Substitutions in a nanobody against a halobacterial Hsp20 protein

The target was an Hsp20/alpha crystallin family protein from Halobacteria, possibly a single domain of it: MPSATHTTTQFPTRAVHDRSTGRLTVVVDALPAPVDDITVTASSTRVYLRIEQEDTTFERVVSPPVRLEEFTDDREAVYNNGVLTVTVGTERRYGH

The starting nanobody, numbered sequentially along its chain like the target, was: QVQLQESGGGLVQAGGSLRLTCALSERSSKLYEEGWFRQPPGKEREFVASLSWKDGETHYTDSVKGRFTISRDNAENTLYLQMNSLKTEDTAVYYCAAKFINYEGRRIYIRYWGQGTQVTVSS

This is the structural model for those sequences.
Amino acid sequence: MPSATHTTTQFPTRAVHDRSTGRLTVVVDALPAPVDDITVTASSTRVYLRIEQEDTTFERVVSPPVRLEEFTDDREAVYNNGVLTVTVGTERRYGH
Amino acid sequence: QVQLQESGGGLVQAGGSLRLTCALSERSSKLYEEGWFRQPPGKEREFVASLSWKDGETHYTDSVKGRFTISRDNAENTLYLQMNSLKTEDTAVYYCAAKFINYEGRRIYIRYWGQGTQVTVSS
């Protein structure tokens, strides 16, 4: 049964890793957050998301989905129609 | 809802002029760059012009240099593209774009796209 209540304080988030392209895509329904309230950062080991609201903070950390892989500098975020889409490349990190 | 709204496209003869307008619905201290891209028929979207928010520097793809001018009206929060001496090769859907810096140098820009406005240049 669908709930009669709908939580509007959550920012639904999903992540999809496409192994054929080596890209991780994180999609966040961030409405109604203005861009000034959104922080997105990435390093070789994580993607960090923060959305500030008046009295709450939404945070999410995403690690590379495959063991021994790292995030690359191939990074992009698009925020249209209340949807934040973050795309980050992945690659396997071995010595040499 | 759309946060960037383009207007001013249309049909024009070669050698003519058009002025494209893009209204930005948000003001932000994080705005880094604004610009115009275009997608010619059957081709990928390509860069046309950009305007840096911090220092006002402009950049243009080679094929439009001297013919197109990007500018903005800060009071109206509006970006313009003045397109002069139009050629049939300028026919495309033109997209406004805005790029917001994510502070502390972590190298993810947050980008917004407009819906596009059609420009058709007839010979």
């Amino acid at each position: 049964m669908p709930s009669a209540t709908h939580t509007t304080t959550q920012f639904p988030t999903r992540a999809v890793h496409d192994r054929s392209t080596g890209r991780l895509t994180v999609v966040v329904d961030a409405l109604p957050a203005p861009v000034d309230d959104i922080t997105v950062t990435a390093s070789s080991t994580r993607v960090y998301l923060r959305i500030e609201q008046e009295d709450t903070t939404f945070e999410r950390v995403v690690s590379p989905p495959v063991r021994l892989e790292e995030f690359t500098d191939d990074r992009e975020a698009v925020y249209n129609n209340g949807v934040l889409t973050v795309t980050v490349g992945t690659e396997r990190r071995y010595g040499h | 809802q759309v946060q960037l709204q383009e207007s001013g496209g249309g049909l024009v003869q070669a050698g003519g002029s058009l002025r494209l307008t893009c209204a930005l619905s948000e003001r932000s201290s994080k705005l880094y760059e604004e610009g115009w891209f275009r997608q010619p028929p059957g081709k990928e979207r390509e860069f046309v012009a950009s305007l840096s928010w911090k220092d006002g520097e402009t950049h243009y793809t080679d094929s439009v240099k001297g013919r197109f001018t990007i500018s903005r009206d800060n009071a109206e929060n509006t970006l313009y593209l003045q397109m002069n001496s139009l050629k049939t090769e300028d026919t495309a859907v033109y997209y406004c774009a805005a790029k917001f810096i994510n502070y502390e140098g972590r190298r993810i820009y947050i980008r917004y796209w407009g819906q596009g406005t059609q420009v058709t240049v007839s010979s």

None of these binders was made or assayed, so all structures and outcomes are computed predictions.

The first design combined S28N in the nanobody's CDR1 with N102I in CDR3, and it was inferior to the start by the score. Neither sequence settled into a reliable position on the target, so there were no contacts to explain the difference.

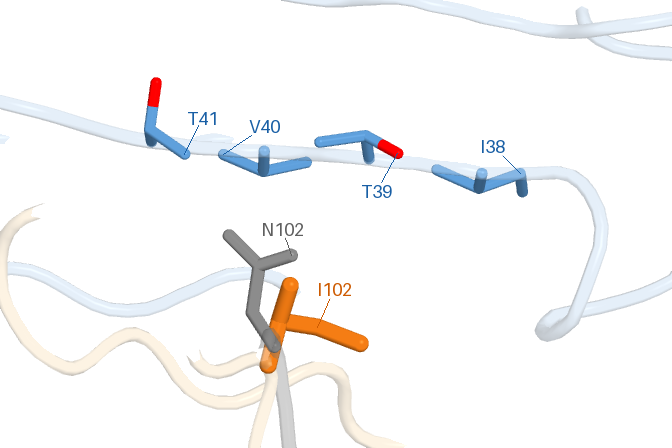
N102I near target residues I38, T39, V40 and T41, with the old side chain gray, the new one orange and the target's residues blue. Here and below, any dashes link polar atoms that lie close in one sampled model; a bond that most other predictions lack is treated as absent in the text.

F100E and Y109W, both in CDR3, were predicted to impair binding. One exchanged an aromatic ring for a negative charge and the other enlarged a ring, but the binder's placement remained uncertain.

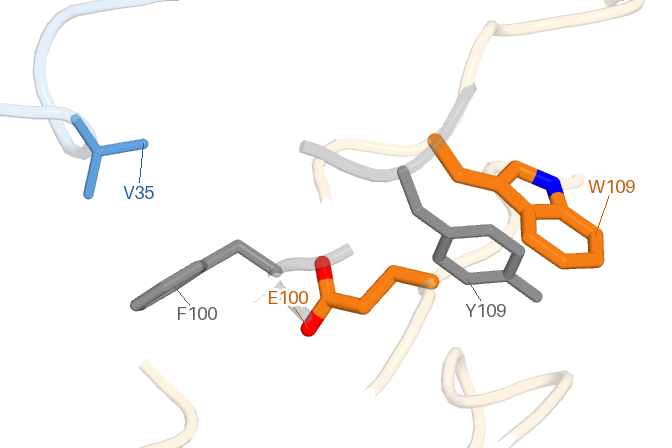
F100E and Y109W, shown with target V35.

With E26L and S29L in CDR1, the nanobody was less likely to bind, by the model. Replacing these polar side chains with leucines produced no convincing complex.

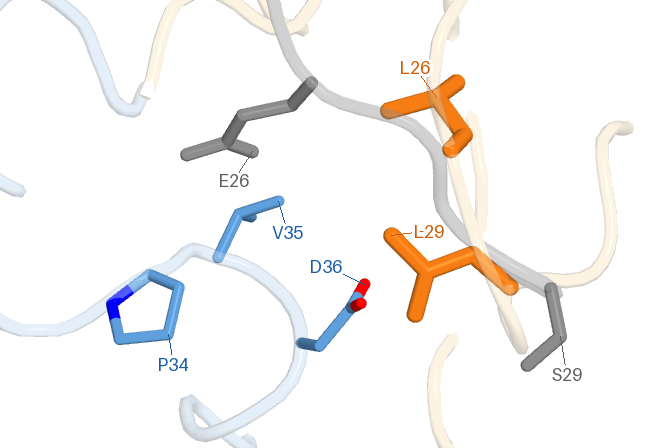
E26L and S29L near target P34, V35 and D36.

For I108Y with I110S in CDR3, predicted affinity was lower. This design gave up both isoleucines and still had no trustworthy interface to interpret. The starting sequence remained the incumbent.

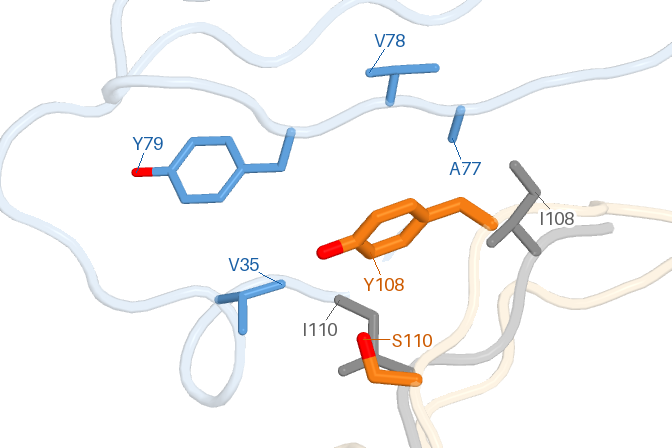
I108Y and I110S near target V35, A77, V78 and Y79, with the old binder laid onto the new pose.

K30R in CDR1 and R106G in CDR3 together were predicted to improve binding, and both were carried forward. A well-defined complex now appeared. R30 lay against the target's D36, formed a salt bridge with it, and hydrogen-bonded to the target backbone at V35, D36 and I38. Arginine's broad guanidinium group can reach several acceptors at once more readily than lysine's amine, which may have anchored CDR1. G106 made no persistent contact, although shedding a bulky charged side chain could also have helped.

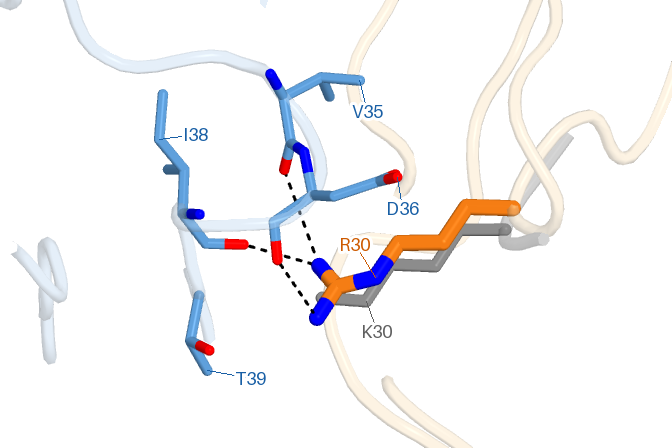
K30R beside target V35, D36, I38 and T39.

The next design, R107Y with I110M in CDR3, was far inferior to this incumbent by the score. R107 had only grazed the target's R75, whereas I110 had rested against its V35 and I38. After the substitutions the model could no longer place the binder reliably. The more substantial contact made I110 the likelier cause, perhaps because flexible methionine fitted that hydrophobic patch poorly.

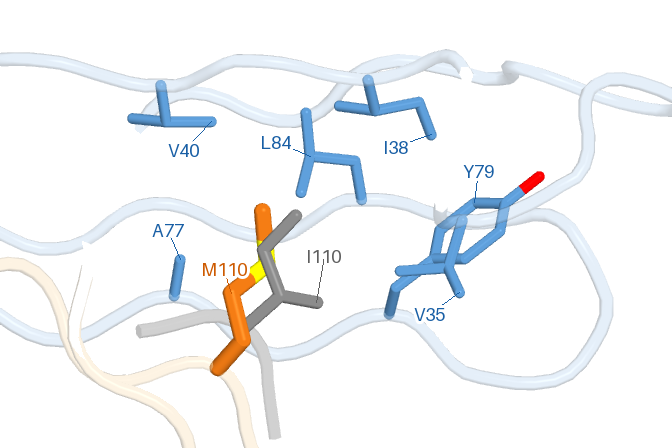
I110M among target V35, I38, V40, A77, Y79 and L84.

Pairing R107Y with Y103D, also in CDR3, left predicted affinity about the same, and the incumbent stayed. Position 103 had no lasting contact as tyrosine or aspartate, and Y107 lost only the arginine's glancing touch on target R75. Since tyrosine was tolerated at 107 here, I110M looked more responsible for the previous result.

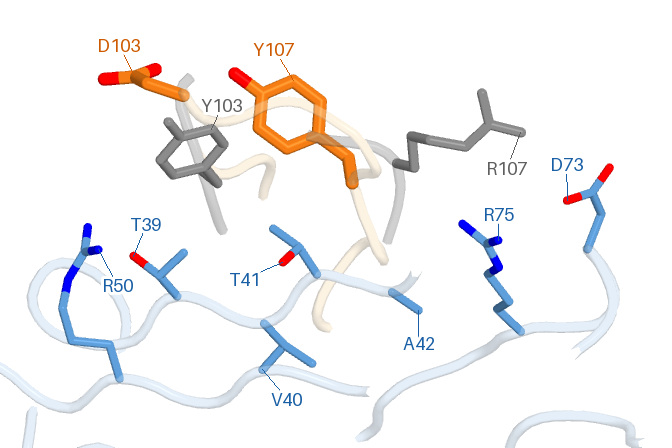
Y103D and R107Y near target T39 to A42, R50, D73 and R75.

Y103S with I110V made the nanobody much less likely to bind, by the model, and the defined complex disappeared. Because position 103 stood clear of the target and had accepted aspartate, suspicion again fell on 110. Valine is just one carbon smaller than isoleucine, so the fit against target V35 and I38 may have been exacting.

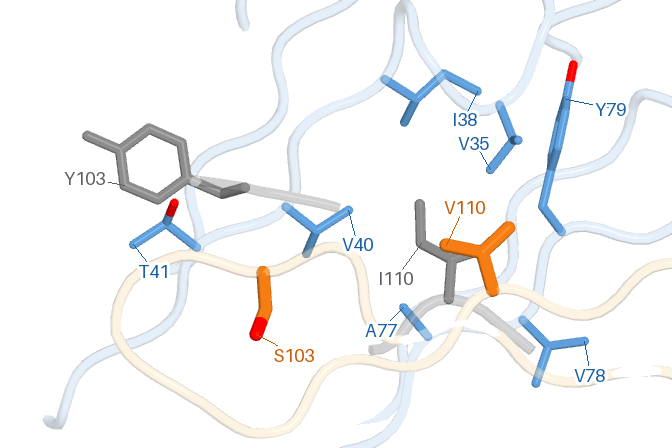
Y103S and I110V, shown with target V35, I38, V40, T41 and A77 to Y79.

Predicted affinity was much higher with R107S and R111Y in CDR3, and this design became the incumbent. S107 lightly touched target T39, V40 and T41 instead of R75. Y111 kept the arginine's backbone hydrogen bonds to the target strand at A77 and Y79. Elsewhere, the binder's N102 moved its hydrogen bond from the backbone of target V40 to that of I38, and I108 left target T41. These small shifts hardly explained so large a gain. Removing positive charge near the target's R75 may have contributed, as may tyrosine's preference for a strand conformation.

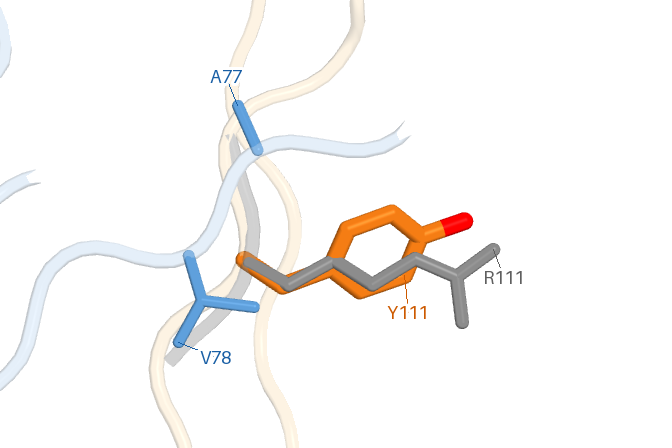
R111Y beside target A77 and V78.

S28V in CDR1 with G105I in CDR3 was inferior by the score. S28 had hydrogen-bonded to target D36, which a valine side chain cannot do, and V28 found no stable contact. The binder's S29 picked up a bond to D36, apparently without making up the difference. I105 merely brushed target T41, as the glycine had, so its added bulk brought no evident packing.

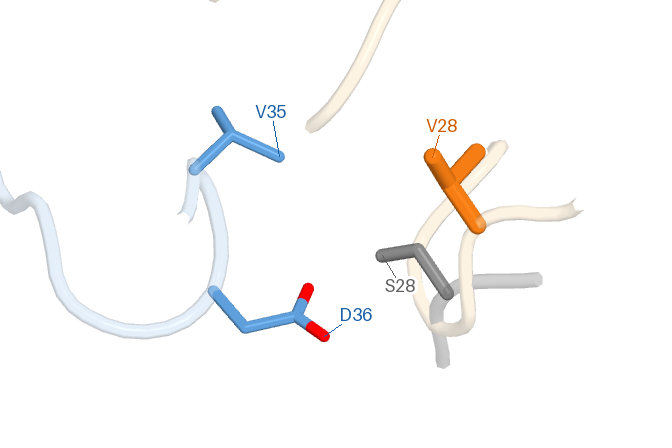
S28V near target V35 and D36.

The CDR3 substitutions E104R and S107R were predicted to impair binding severely. E104 had lain against target T39 and formed a salt bridge with R50, while S107 had skimmed T39 to T41. The new design had no dependable pose. It introduced positive charges near the target's R50 and R75, so repulsion was a plausible cause, beyond any effect of losing the salt bridge.

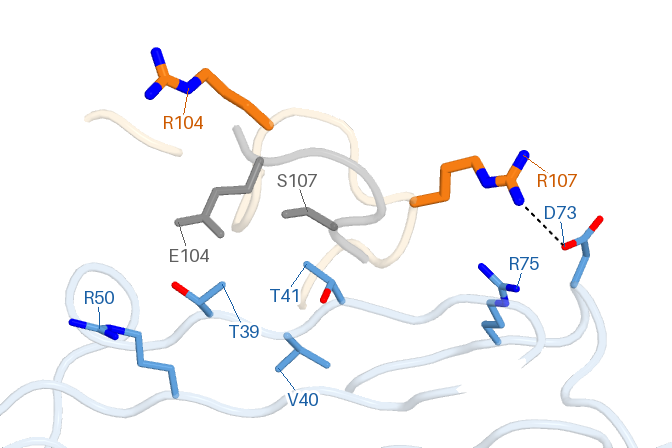
E104R and S107R near target T39, V40, T41, R50, D73 and R75.

With G106M and Y111M in CDR3, binding was far less likely, by the model, and the binder's position again became uncertain. In the incumbent, both residues paired with the target backbone, G106 with A42 and Y111 with A77 and Y79. Methionine can make such bonds too, so the problem may have been conformational. Glycine permits turns that other residues resist, and tyrosine favors strands, but the two effects could not be separated.

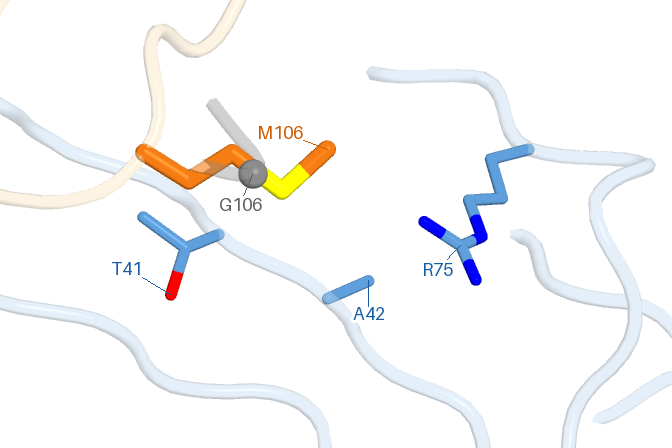
G106M near target T41, A42 and R75, with the variant laid onto the earlier design's pose.

Y109P and Y112I, both in CDR3, gave a design far superior by the score, which replaced the incumbent. Their own contacts changed little: P109 grazed target A77 and I112 packed against V35 and Y79, just as the tyrosines had. Around them, the binder's Q1 came to rest on target Y79 and R30 regained its bonds to the backbone of D36 and I38, while N102 lost its bond to I38. Proline may have stiffened the loop, and the smaller isoleucine may have let the binder seat more closely, though neither was tried alone.

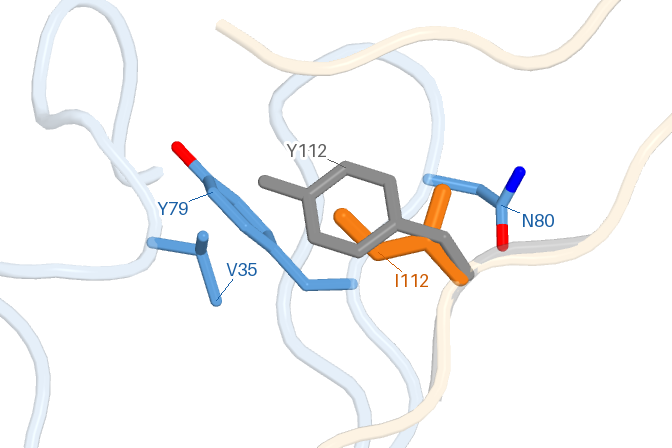
Y112I with target V35, Y79 and N80.

Combining S28R in CDR1 with I110G in CDR3 sharply lowered predicted affinity and left no credible complex. S28 had hydrogen-bonded to target D36, and I110 by now filled a patch formed by target V35, I38, V40 and Y79. Glycine would leave that space empty, in keeping with the earlier results at 110, although the bulky R28 may have added to the loss.

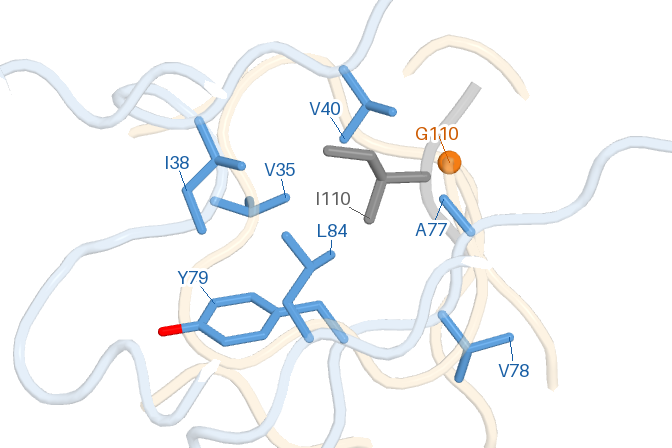
I110G among target V35, I38, V40, A77 to Y79 and L84, with the variant laid onto the earlier design's pose.

R30G in CDR1 and F100Y in CDR3 were predicted to impair binding. G30 made a backbone hydrogen bond to target D36 but lacked the arginine's packing there and its reach to the I38 backbone. Y100 sat on target V35 as the phenylalanine had. The binder's I110 gained contact with target A77, while I112 lost Y79. The missing arginine side chain seemed the simplest explanation.

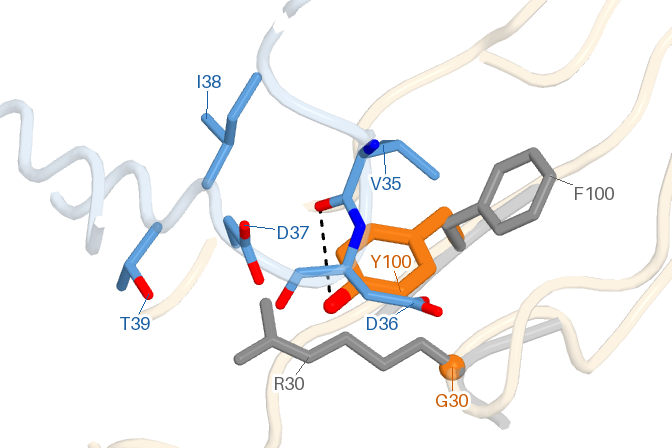
R30G and F100Y near target V35 to T39.

The design carrying I108T and I112W in CDR3 was far inferior by the score. T108 kept the backbone pairing and packing with target V40, but lost the isoleucine's contacts with R75 and A77. W112 still lay against target V35 and Y79, while the binder's Q1 no longer packed against Y79. A polar group at 108 may have suited that surface poorly, and the large indole may have crowded Q1.

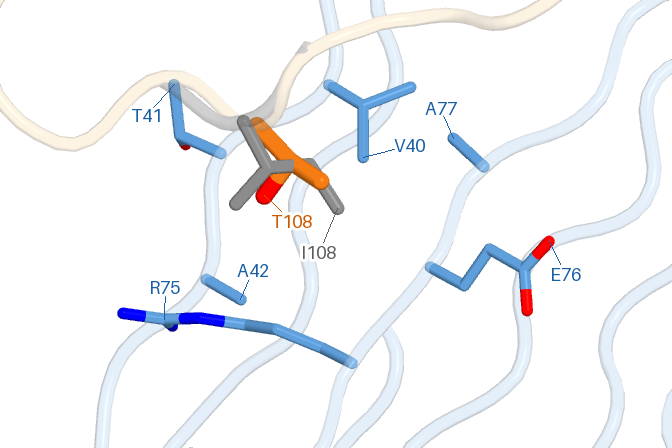
I108T near target V40 to A42 and R75 to A77.

S107I with I112L, both in CDR3, made binding much less likely, by the model. I107 retained only a faint touch on target V40, and I108 gained contact with T41. More strikingly, L112 left the target's V35 and Y79 for N80, and Q1 again lost its packing on Y79. Leucine and isoleucine are the same size, so branching may have mattered at 112, although I107 could share the blame.

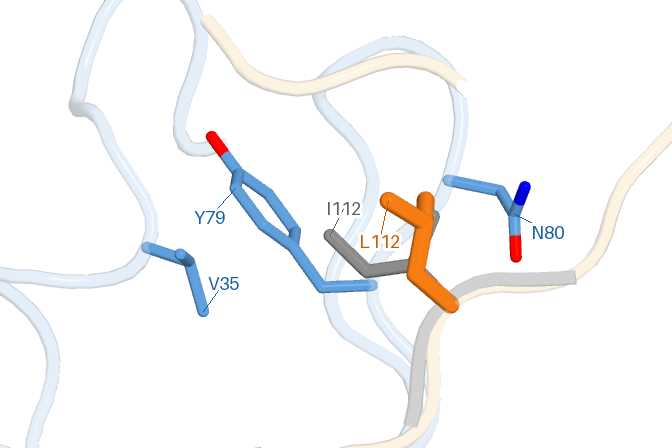
I112L with target V35, Y79 and N80.

E104G and I108V in CDR3 left predicted affinity essentially unchanged and were not adopted. G104 gave up the salt bridge to target R50. V108 preserved the backbone pairing with target V40 and packed against V40, T41, R75 and E76, though no longer A77. The binder's N102 traded a hydrogen bond to target T39 for packing, and Q1 lost its hydrogen bond to Y79. Unless the effects cancelled, the salt bridge was dispensable and valine was adequate at 108.

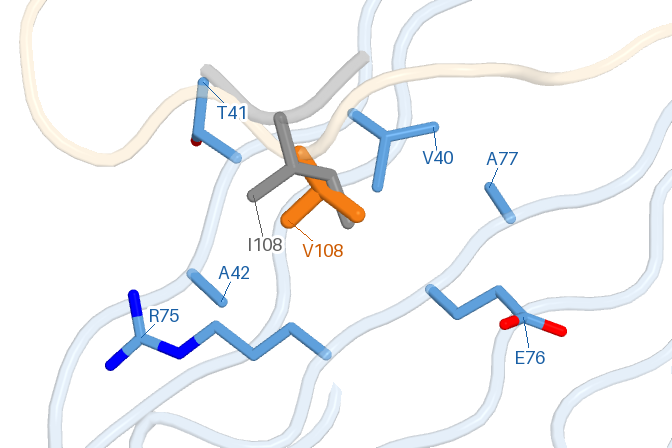
I108V near target V40 to A42 and R75 to A77.

The best design overall carried K30R, R106G, R107S, Y109P, R111Y and Y112I. It was far superior to the start by the score, with a confidently predicted interface, and its sequence was: QVQLQESGGGLVQAGGSLRLTCALSERSSRLYEEGWFRQPPGKEREFVASLSWKDGETHYTDSVKGRFTISRDNAENTLYLQMNSLKTEDTAVYYCAAKFINYEGGSIPIYIWGQGTQVTVSS

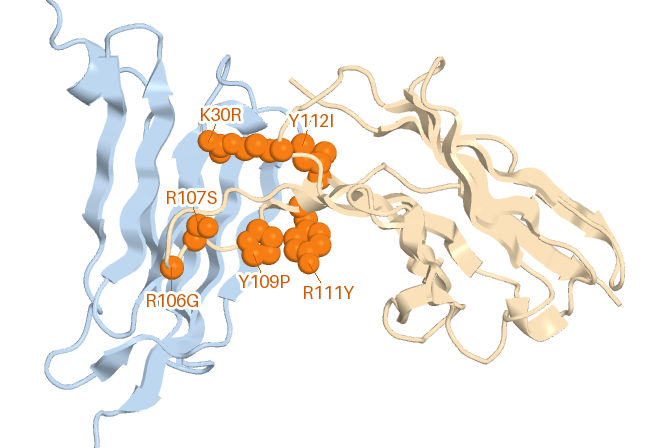
The final complex, with the target pale blue, the binder pale orange and the side chains that differ from the start as orange spheres.

For this target, the predictions favored a CDR3 that paired with exposed strand backbone: the binder's G106 with target A42, I108 with V40, and Y111 with A77 and Y79. Hydrophobic side chains filled the surface alongside. Isoleucine appeared best at 110, against target V35, I38, V40 and Y79, and at 112, against V35 and Y79, while 108 accepted isoleucine or valine. The binder's F100 covered target V35, and its framework residues Q1 and W113 rested on Y79 and V78. In CDR1, the favored residues were polar, with serine at 28 and arginine at 30 holding the target's D36 and the nearby backbone.

The best-scoring loop also had serine at 107 and proline at 109, whereas 103 and the acid at 104 seemed to matter less. Since substitutions always came in pairs, these assignments remain inferences. The predictions argued against positive charge facing target R50 and R75, any of the replacements tried at 110, methionines at 106 and 111, threonine at 108, tryptophan or leucine at 112, and removing the CDR1 side chains that met target D36.